User: The target is the addiction module antidote protein from Stenotrophomonas: MSDSEFKILPINSAAARAAERADYLDVRMRMEGCDESSIARALLLIAELDGMSRIAQACGLSVETLRRQLNGTRPLYLETVLGVMRAMNLQLRVEDREPLQS

The starting design is a 91-residue minibinder: SNLWYIEAKNVKAKDGKIYYAEGLIDLEERIIAAYLYKDGEVVAILREELTPDFGTKDGLKGYAELSDEELMEFLKEIMEKAIEILIEMLQ

How does it sit on the target?

Model: The structures and binding outcomes here are all computed from modeled complexes, not measured. The binder's first strand pairs with the target's N-terminal stretch, while its helix covers target Phe6 and Ile8. The binder's sheet lies across the target's helices, with its own Leu24, Ile31 and Ala33 gathered around target Leu49. Binder Glu22, Asp26 and Glu28 form salt bridges to target arginines, and binder Tyr35 and Tyr37 rest against target Arg41.

User: What does Ala33→Tyr do in the binder's fourth strand?

Model: Predicted affinity is far lower. Alanine touches target Leu49, whereas the tyrosine mutant cannot be placed reliably. A space that suits a methyl group probably cannot take a ring, so alanine stays.

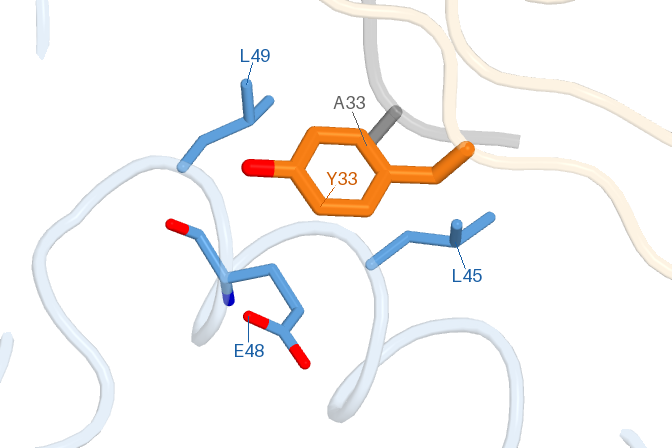
Ala33→Tyr, with the old side chain gray, the new one orange, and target Leu45, Glu48 and Leu49 blue. These views use one predicted model apiece and draw its polar contacts as dashes; the text follows the consensus of the predictions, so the two can differ.

User: And Tyr5→Phe in the first strand?

Model: It is predicted to bind better and becomes the parent sequence, the base for further substitutions. Phenylalanine keeps the backbone hydrogen bond to target Leu9 and the packing against target Leu9, Tyr24, Arg28 and Met31, exchanging target Ile11 for Leu45. These largely nonpolar surroundings may prefer a ring with no hydroxyl to bury.

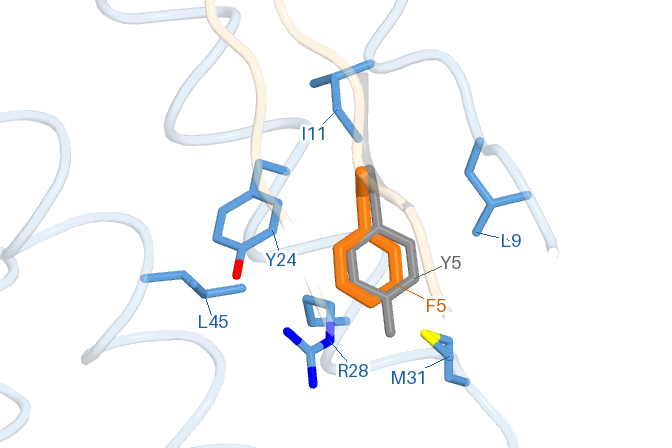
Tyr5→Phe among target Leu9, Ile11, Tyr24, Arg28, Met31 and Leu45.

User: What about Ile31→Trp in the fourth strand?

Model: The calculation strongly disfavors it. Isoleucine rests on target Leu49, but with tryptophan no dependable complex emerges. The indole may be too bulky for this spot.

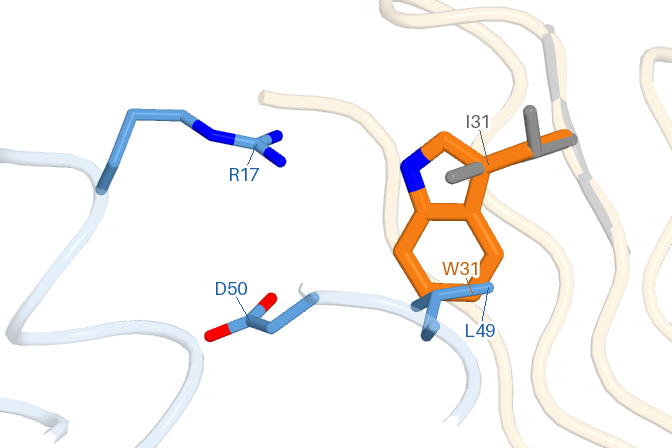
Ile31→Trp laid onto the parent's pose, near target Arg17, Leu49 and Asp50.

User: Suppose Asn2→Arg and Ala8→Thr come together?

Model: Predicted affinity is about the same, and the parent sequence stays. In the opening loop, Asn2 only grazes target Arg17 and Glu20, while arginine puts a like charge near Arg17. In the first strand, Thr8 keeps alanine's contact with target Phe6 and hydrogen-bonds to the backbone of target Glu5, but binder Lys9 loses its own bond there. Gains and losses may cancel.

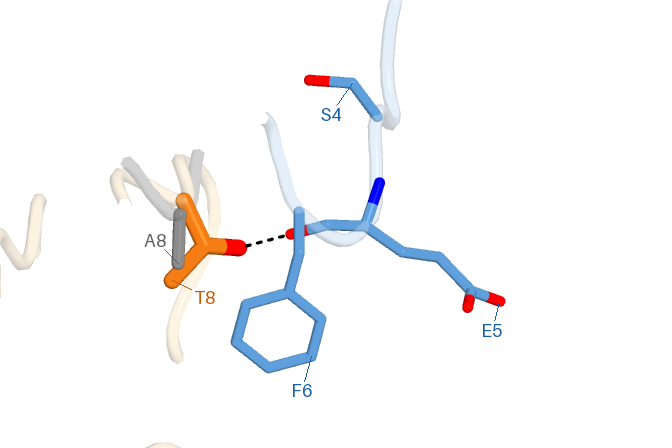
Ala8→Thr beside target Ser4, Glu5 and Phe6.

User: How about Glu22→Val with Tyr37→Phe, in the third and fourth strands?

Model: This mutant is predicted to bind far worse and has no trustworthy placement. In the parent, Glu22 forms a salt bridge with target Arg28, and Tyr37 hydrogen-bonds to target Ser37 and Arg41. Neither new side chain can make those polar interactions, so either loss could be responsible.

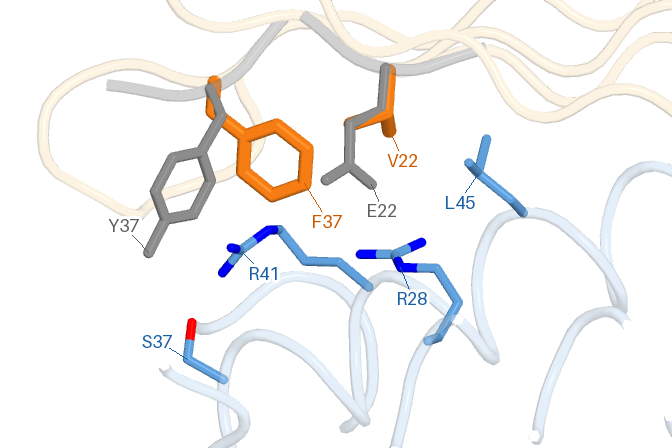
Glu22→Val and Tyr37→Phe on the parent's pose, with target Arg28, Ser37, Arg41 and Leu45.

User: And Val42→Lys in the fifth strand?

Model: Predicted affinity falls sharply. Valine nestles against target Arg41, Leu44 and Asn71, sharing a backbone hydrogen bond with Asn71. The mutant's arrangement is uncertain, but a long, positive side chain plausibly fits poorly beside a leucine and an arginine.

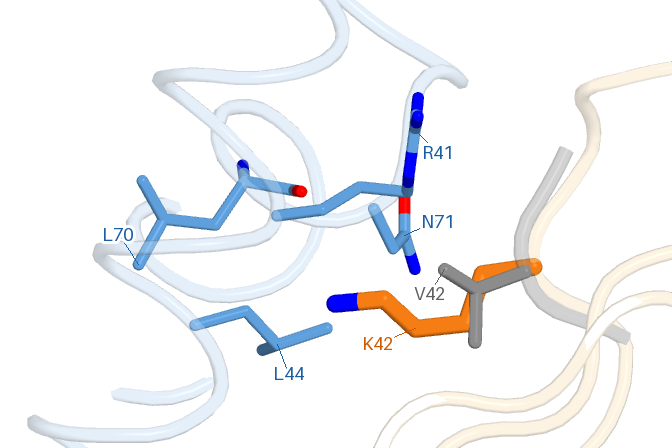
Val42→Lys on the parent's pose, with target Arg41, Leu44, Leu70 and Asn71.

User: What happens with Ile31→Tyr?

Model: It is predicted to bind worse, so isoleucine stays. Tyrosine only brushes target Leu49, where isoleucine packs. Binder Tyr35 also loses target Arg41, and binder Tyr37 loses its bond to target Ser37, although contacts appear with target Leu44 and Glu48. Together with tryptophan, this suggests that large aromatics fit position 31 poorly.

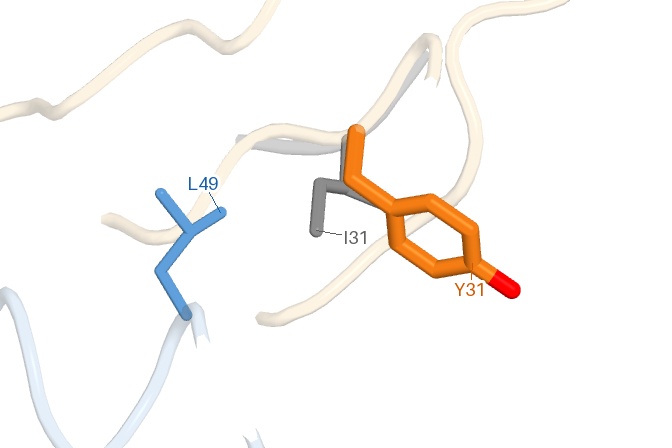
Ile31→Tyr beside target Leu49.

User: What about Trp4→Tyr in the first strand with Met72→Gln in the helix?

Model: The pair is favored by the calculation, and both enter the parent sequence. Tyr4 keeps tryptophan's contacts with target Ile8 and Pro10 but loses Leu9. Gln72 touches target Ile8 as methionine does, and binder Ala33 gains target Glu48. These small changes do not clearly explain the gain, and neither substitution can be credited alone.

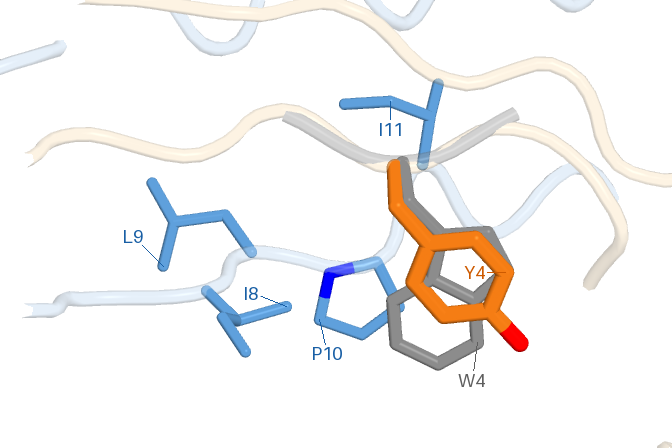
Trp4→Tyr alongside target Ile8, Leu9, Pro10 and Ile11.

User: And Ile6→Asp, also in the first strand?

Model: Predicted affinity is higher, making this the parent sequence. Isoleucine lies against target Ile8, whereas aspartate has no lasting partner. The binder shifts: its Ser1 and Leu3 release target Ile11, while its Glu22 gains a hydrogen bond to target Tyr24 and packing against target Arg28 and Leu45. The benefit may therefore be indirect, from a better seat on the helices.

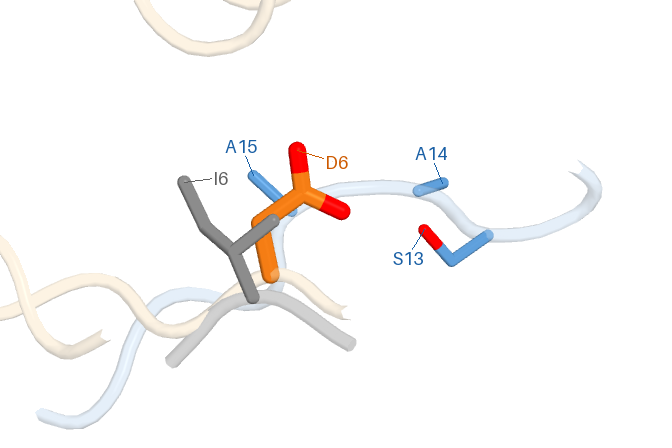
Ile6→Asp with the old binder laid onto the new pose, near target Ser13, Ala14 and Ala15.

User: How does Tyr4→Trp fare with Tyr37→Ile?

Model: It is heavily disfavored by the calculation, with no convincing complex. Binder Tyr4 has no stable contact in the shifted parent, while Tyr37 bonds to target Ser37 and leans on target Arg41. Losing that ring and hydroxyl seems the likelier cause, though it is not isolated.

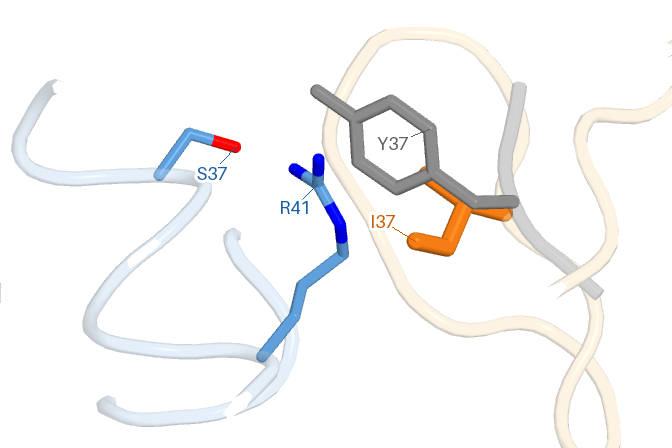
Tyr37→Ile on the parent's pose, with target Ser37 and Arg41.

User: What about Leu3→Phe and Asp26→Ser, in the first and third strands?

Model: Predicted binding is much worse. In the parent, Leu3 now touches target Glu20 and Arg21, and Asp26 forms a salt bridge with that arginine. The mutant's position is unresolved, and added bulk, lost charge or both could be to blame.

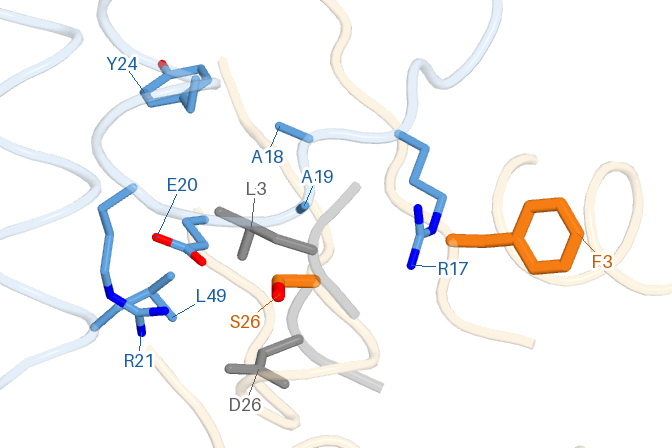
Leu3→Phe and Asp26→Ser on the parent's pose, near target Arg17, Glu20, Arg21 and Tyr24.

User: And Lys9→Asn with Glu22→Tyr?

Model: Computed affinity is far lower, and no reliable arrangement emerges. Binder Lys9 sits in a loop without a steady partner, whereas Glu22 engages target Tyr24, Arg28 and Leu45. Replacing that carboxylate with a large neutral ring is the more plausible cause, though the pairing leaves it unproven.

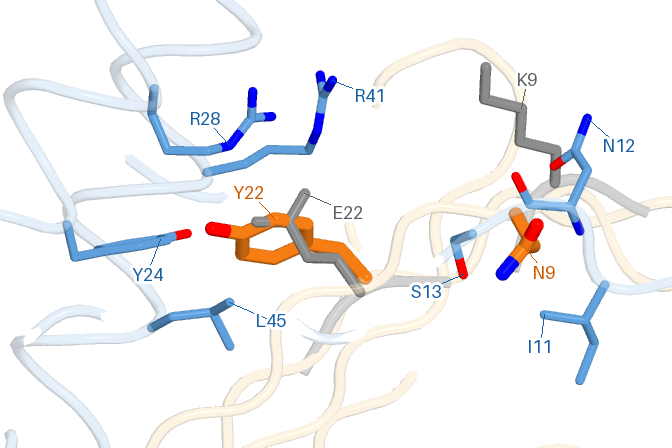
Glu22→Tyr and Lys9→Asn on the parent's pose, with target residues including Asn12, Tyr24, Arg28 and Leu45.

User: What does Leu24→Val do in the third strand?

Model: It is predicted to bind far worse. Binder Leu24 reaches into a hydrophobic patch of target Tyr24, Leu45, Ile46 and Leu49, and the mutant has no well-defined placement. Valine is also nonpolar, but is probably too short to fill the patch.

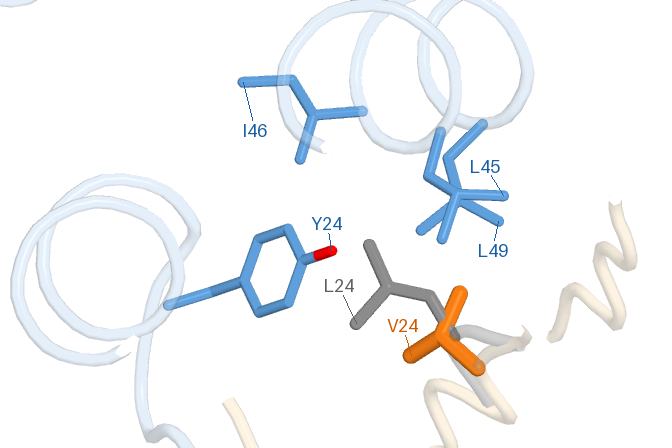
Leu24→Val on the parent's pose, facing target Tyr24, Leu45, Ile46 and Leu49.

User: How about Glu41→Ala and Ile45→Leu in the fifth strand?

Model: The calculation favors this mutant, which becomes the parent sequence. Glu41 rests on target Thr73, while alanine only skims target Asn71 and Thr73. Binder Leu45 keeps isoleucine's contacts with target Leu44 and Glu48, and the pose shifts. The strand may settle more comfortably, but the contacts neither explain the gain nor single out a substitution.

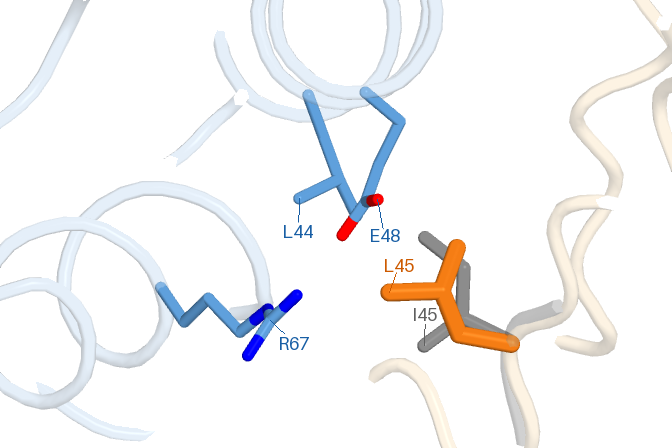
Ile45→Leu with the old binder on the new pose, near target Leu44, Glu48 and Arg67.

User: And Arg47→Leu on the same strand?

Model: Predicted affinity drops steeply. Arginine hydrogen-bonds to the backbone of target Glu48 and Leu49. A leucine side chain cannot donate such bonds, which may be why this mutant finds no definite seat.

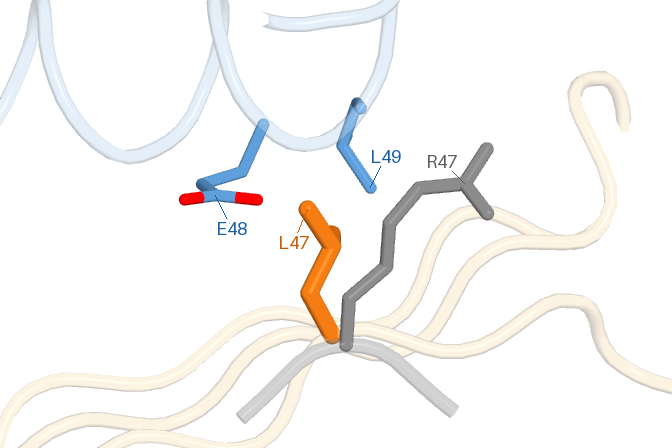
Arg47→Leu on the parent's pose, beside target Glu48 and Leu49.

User: What happens with Glu29→Lys, in a loop, plus Tyr37→Ile?

Model: The mutant is predicted to bind much worse. Lys29 loses glutamate's salt bridge to target Arg17. Ile37 still touches target Arg41 but lacks the hydrogen bond to target Ser37. The binder also shifts, and its Glu22 loses the bond to target Tyr24 and the packing against target Arg28. Either substitution could contribute.

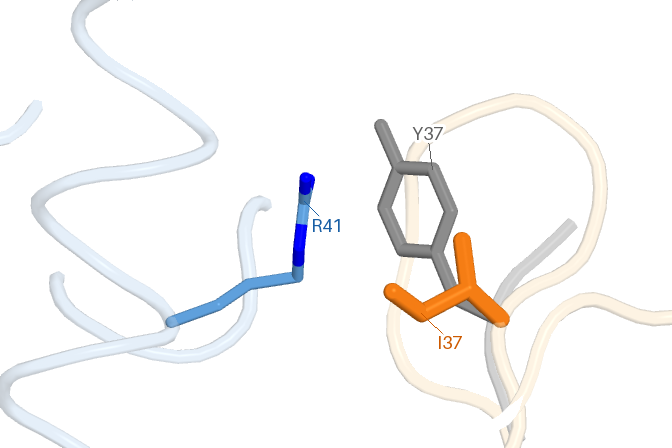
Tyr37→Ile with the old binder on the new pose, beside target Arg41.

User: What about Tyr35→Ser with Tyr37→Arg in the fourth strand?

Model: The calculation strongly disfavors the pair and gives no credible placement. Tyr35 hydrogen-bonds to target Arg41 and lies against it and target Leu45, while Tyr37 bonds to target Ser37 and also touches Arg41. Serine probably leaves a gap, and the new arginine may repel target Arg41, but their effects cannot be separated.

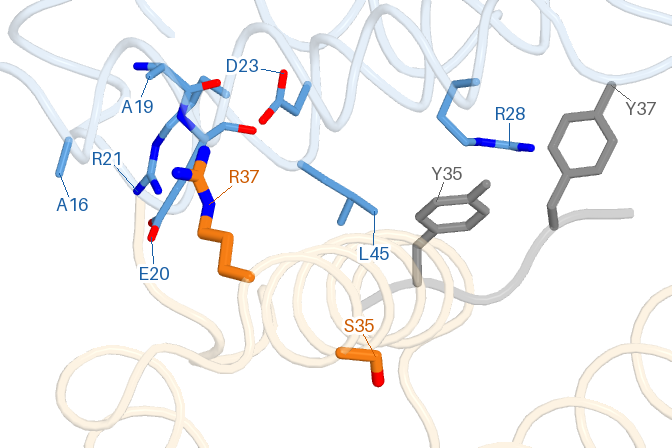
Tyr35→Ser and Tyr37→Arg on the parent's pose, with target residues including Glu20, Arg21, Arg28 and Leu45.

User: And Glu29→Lys, this time with the helix substitution Glu77→Gln?

Model: Predicted affinity is essentially unchanged, so the parent sequence stays. Neither residue at binder position 77 holds a target contact. The salt bridges to target Arg17 and Arg21 disappear as the pose shifts, but binder Asn2 bonds to target Arg17 and binder Leu3 to target Ala18, perhaps compensating. Since Lys29 is tolerated here, Tyr37→Ile looks like the main liability in their earlier pairing.

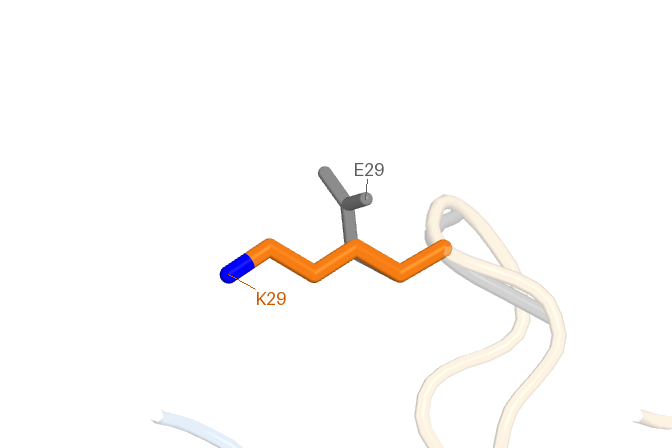
Glu29→Lys with the old binder on the new pose and no target residue near enough to draw.

User: Which design comes out best overall?

Model: The one carrying Trp4→Tyr, Tyr5→Phe, Ile6→Asp, Glu41→Ala, Ile45→Leu and Met72→Gln. It is predicted to bind far better than the starting design, with a confidently modeled interface.

Its sequence is: SNLYFDEAKNVKAKDGKIYYAEGLIDLEERIIAAYLYKDGAVVALLREELTPDFGTKDGLKGYAELSDEELQEFLKEIMEKAIEILIEMLQ

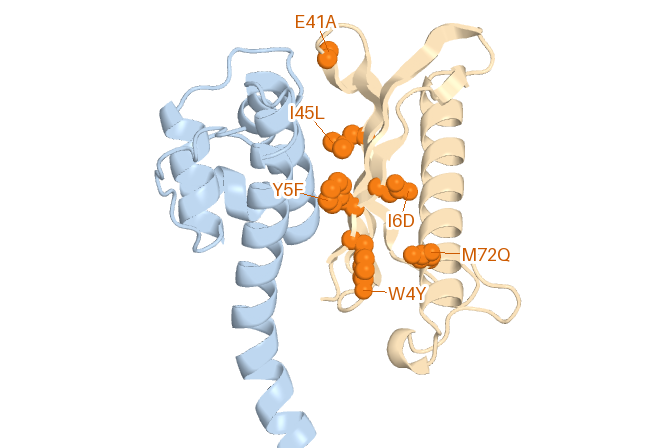
The final complex, with the target pale blue, the binder pale orange, and side chains that differ from the start as orange spheres.

User: What does this target want from a binder?

Model: The predictions favor a sheet seated on the target's helices, while pairing with its N-terminal stretch appears dispensable. The nonpolar center uses binder Phe5 against target Tyr24, Val27 and Arg28, binder Leu24, Ile31 and Ala33 around target Leu49, and binder Val42 and Leu45 on target Leu44.

Around that center, the favored design matches target Arg28 and Arg21 with acidic Glu22 and Asp26, meets target Arg41 and Ser37 with Tyr35 and Tyr37, and donates hydrogen bonds from Arg47 to the target's backbone. Support for those acids and tyrosines comes only from paired substitutions.

The calculations disfavor large aromatics at binder positions 31 and 33, a shorter side chain at 24, lysine at 42, leucine at 47, and every mutant tried that replaces Glu22, Tyr35 or Tyr37.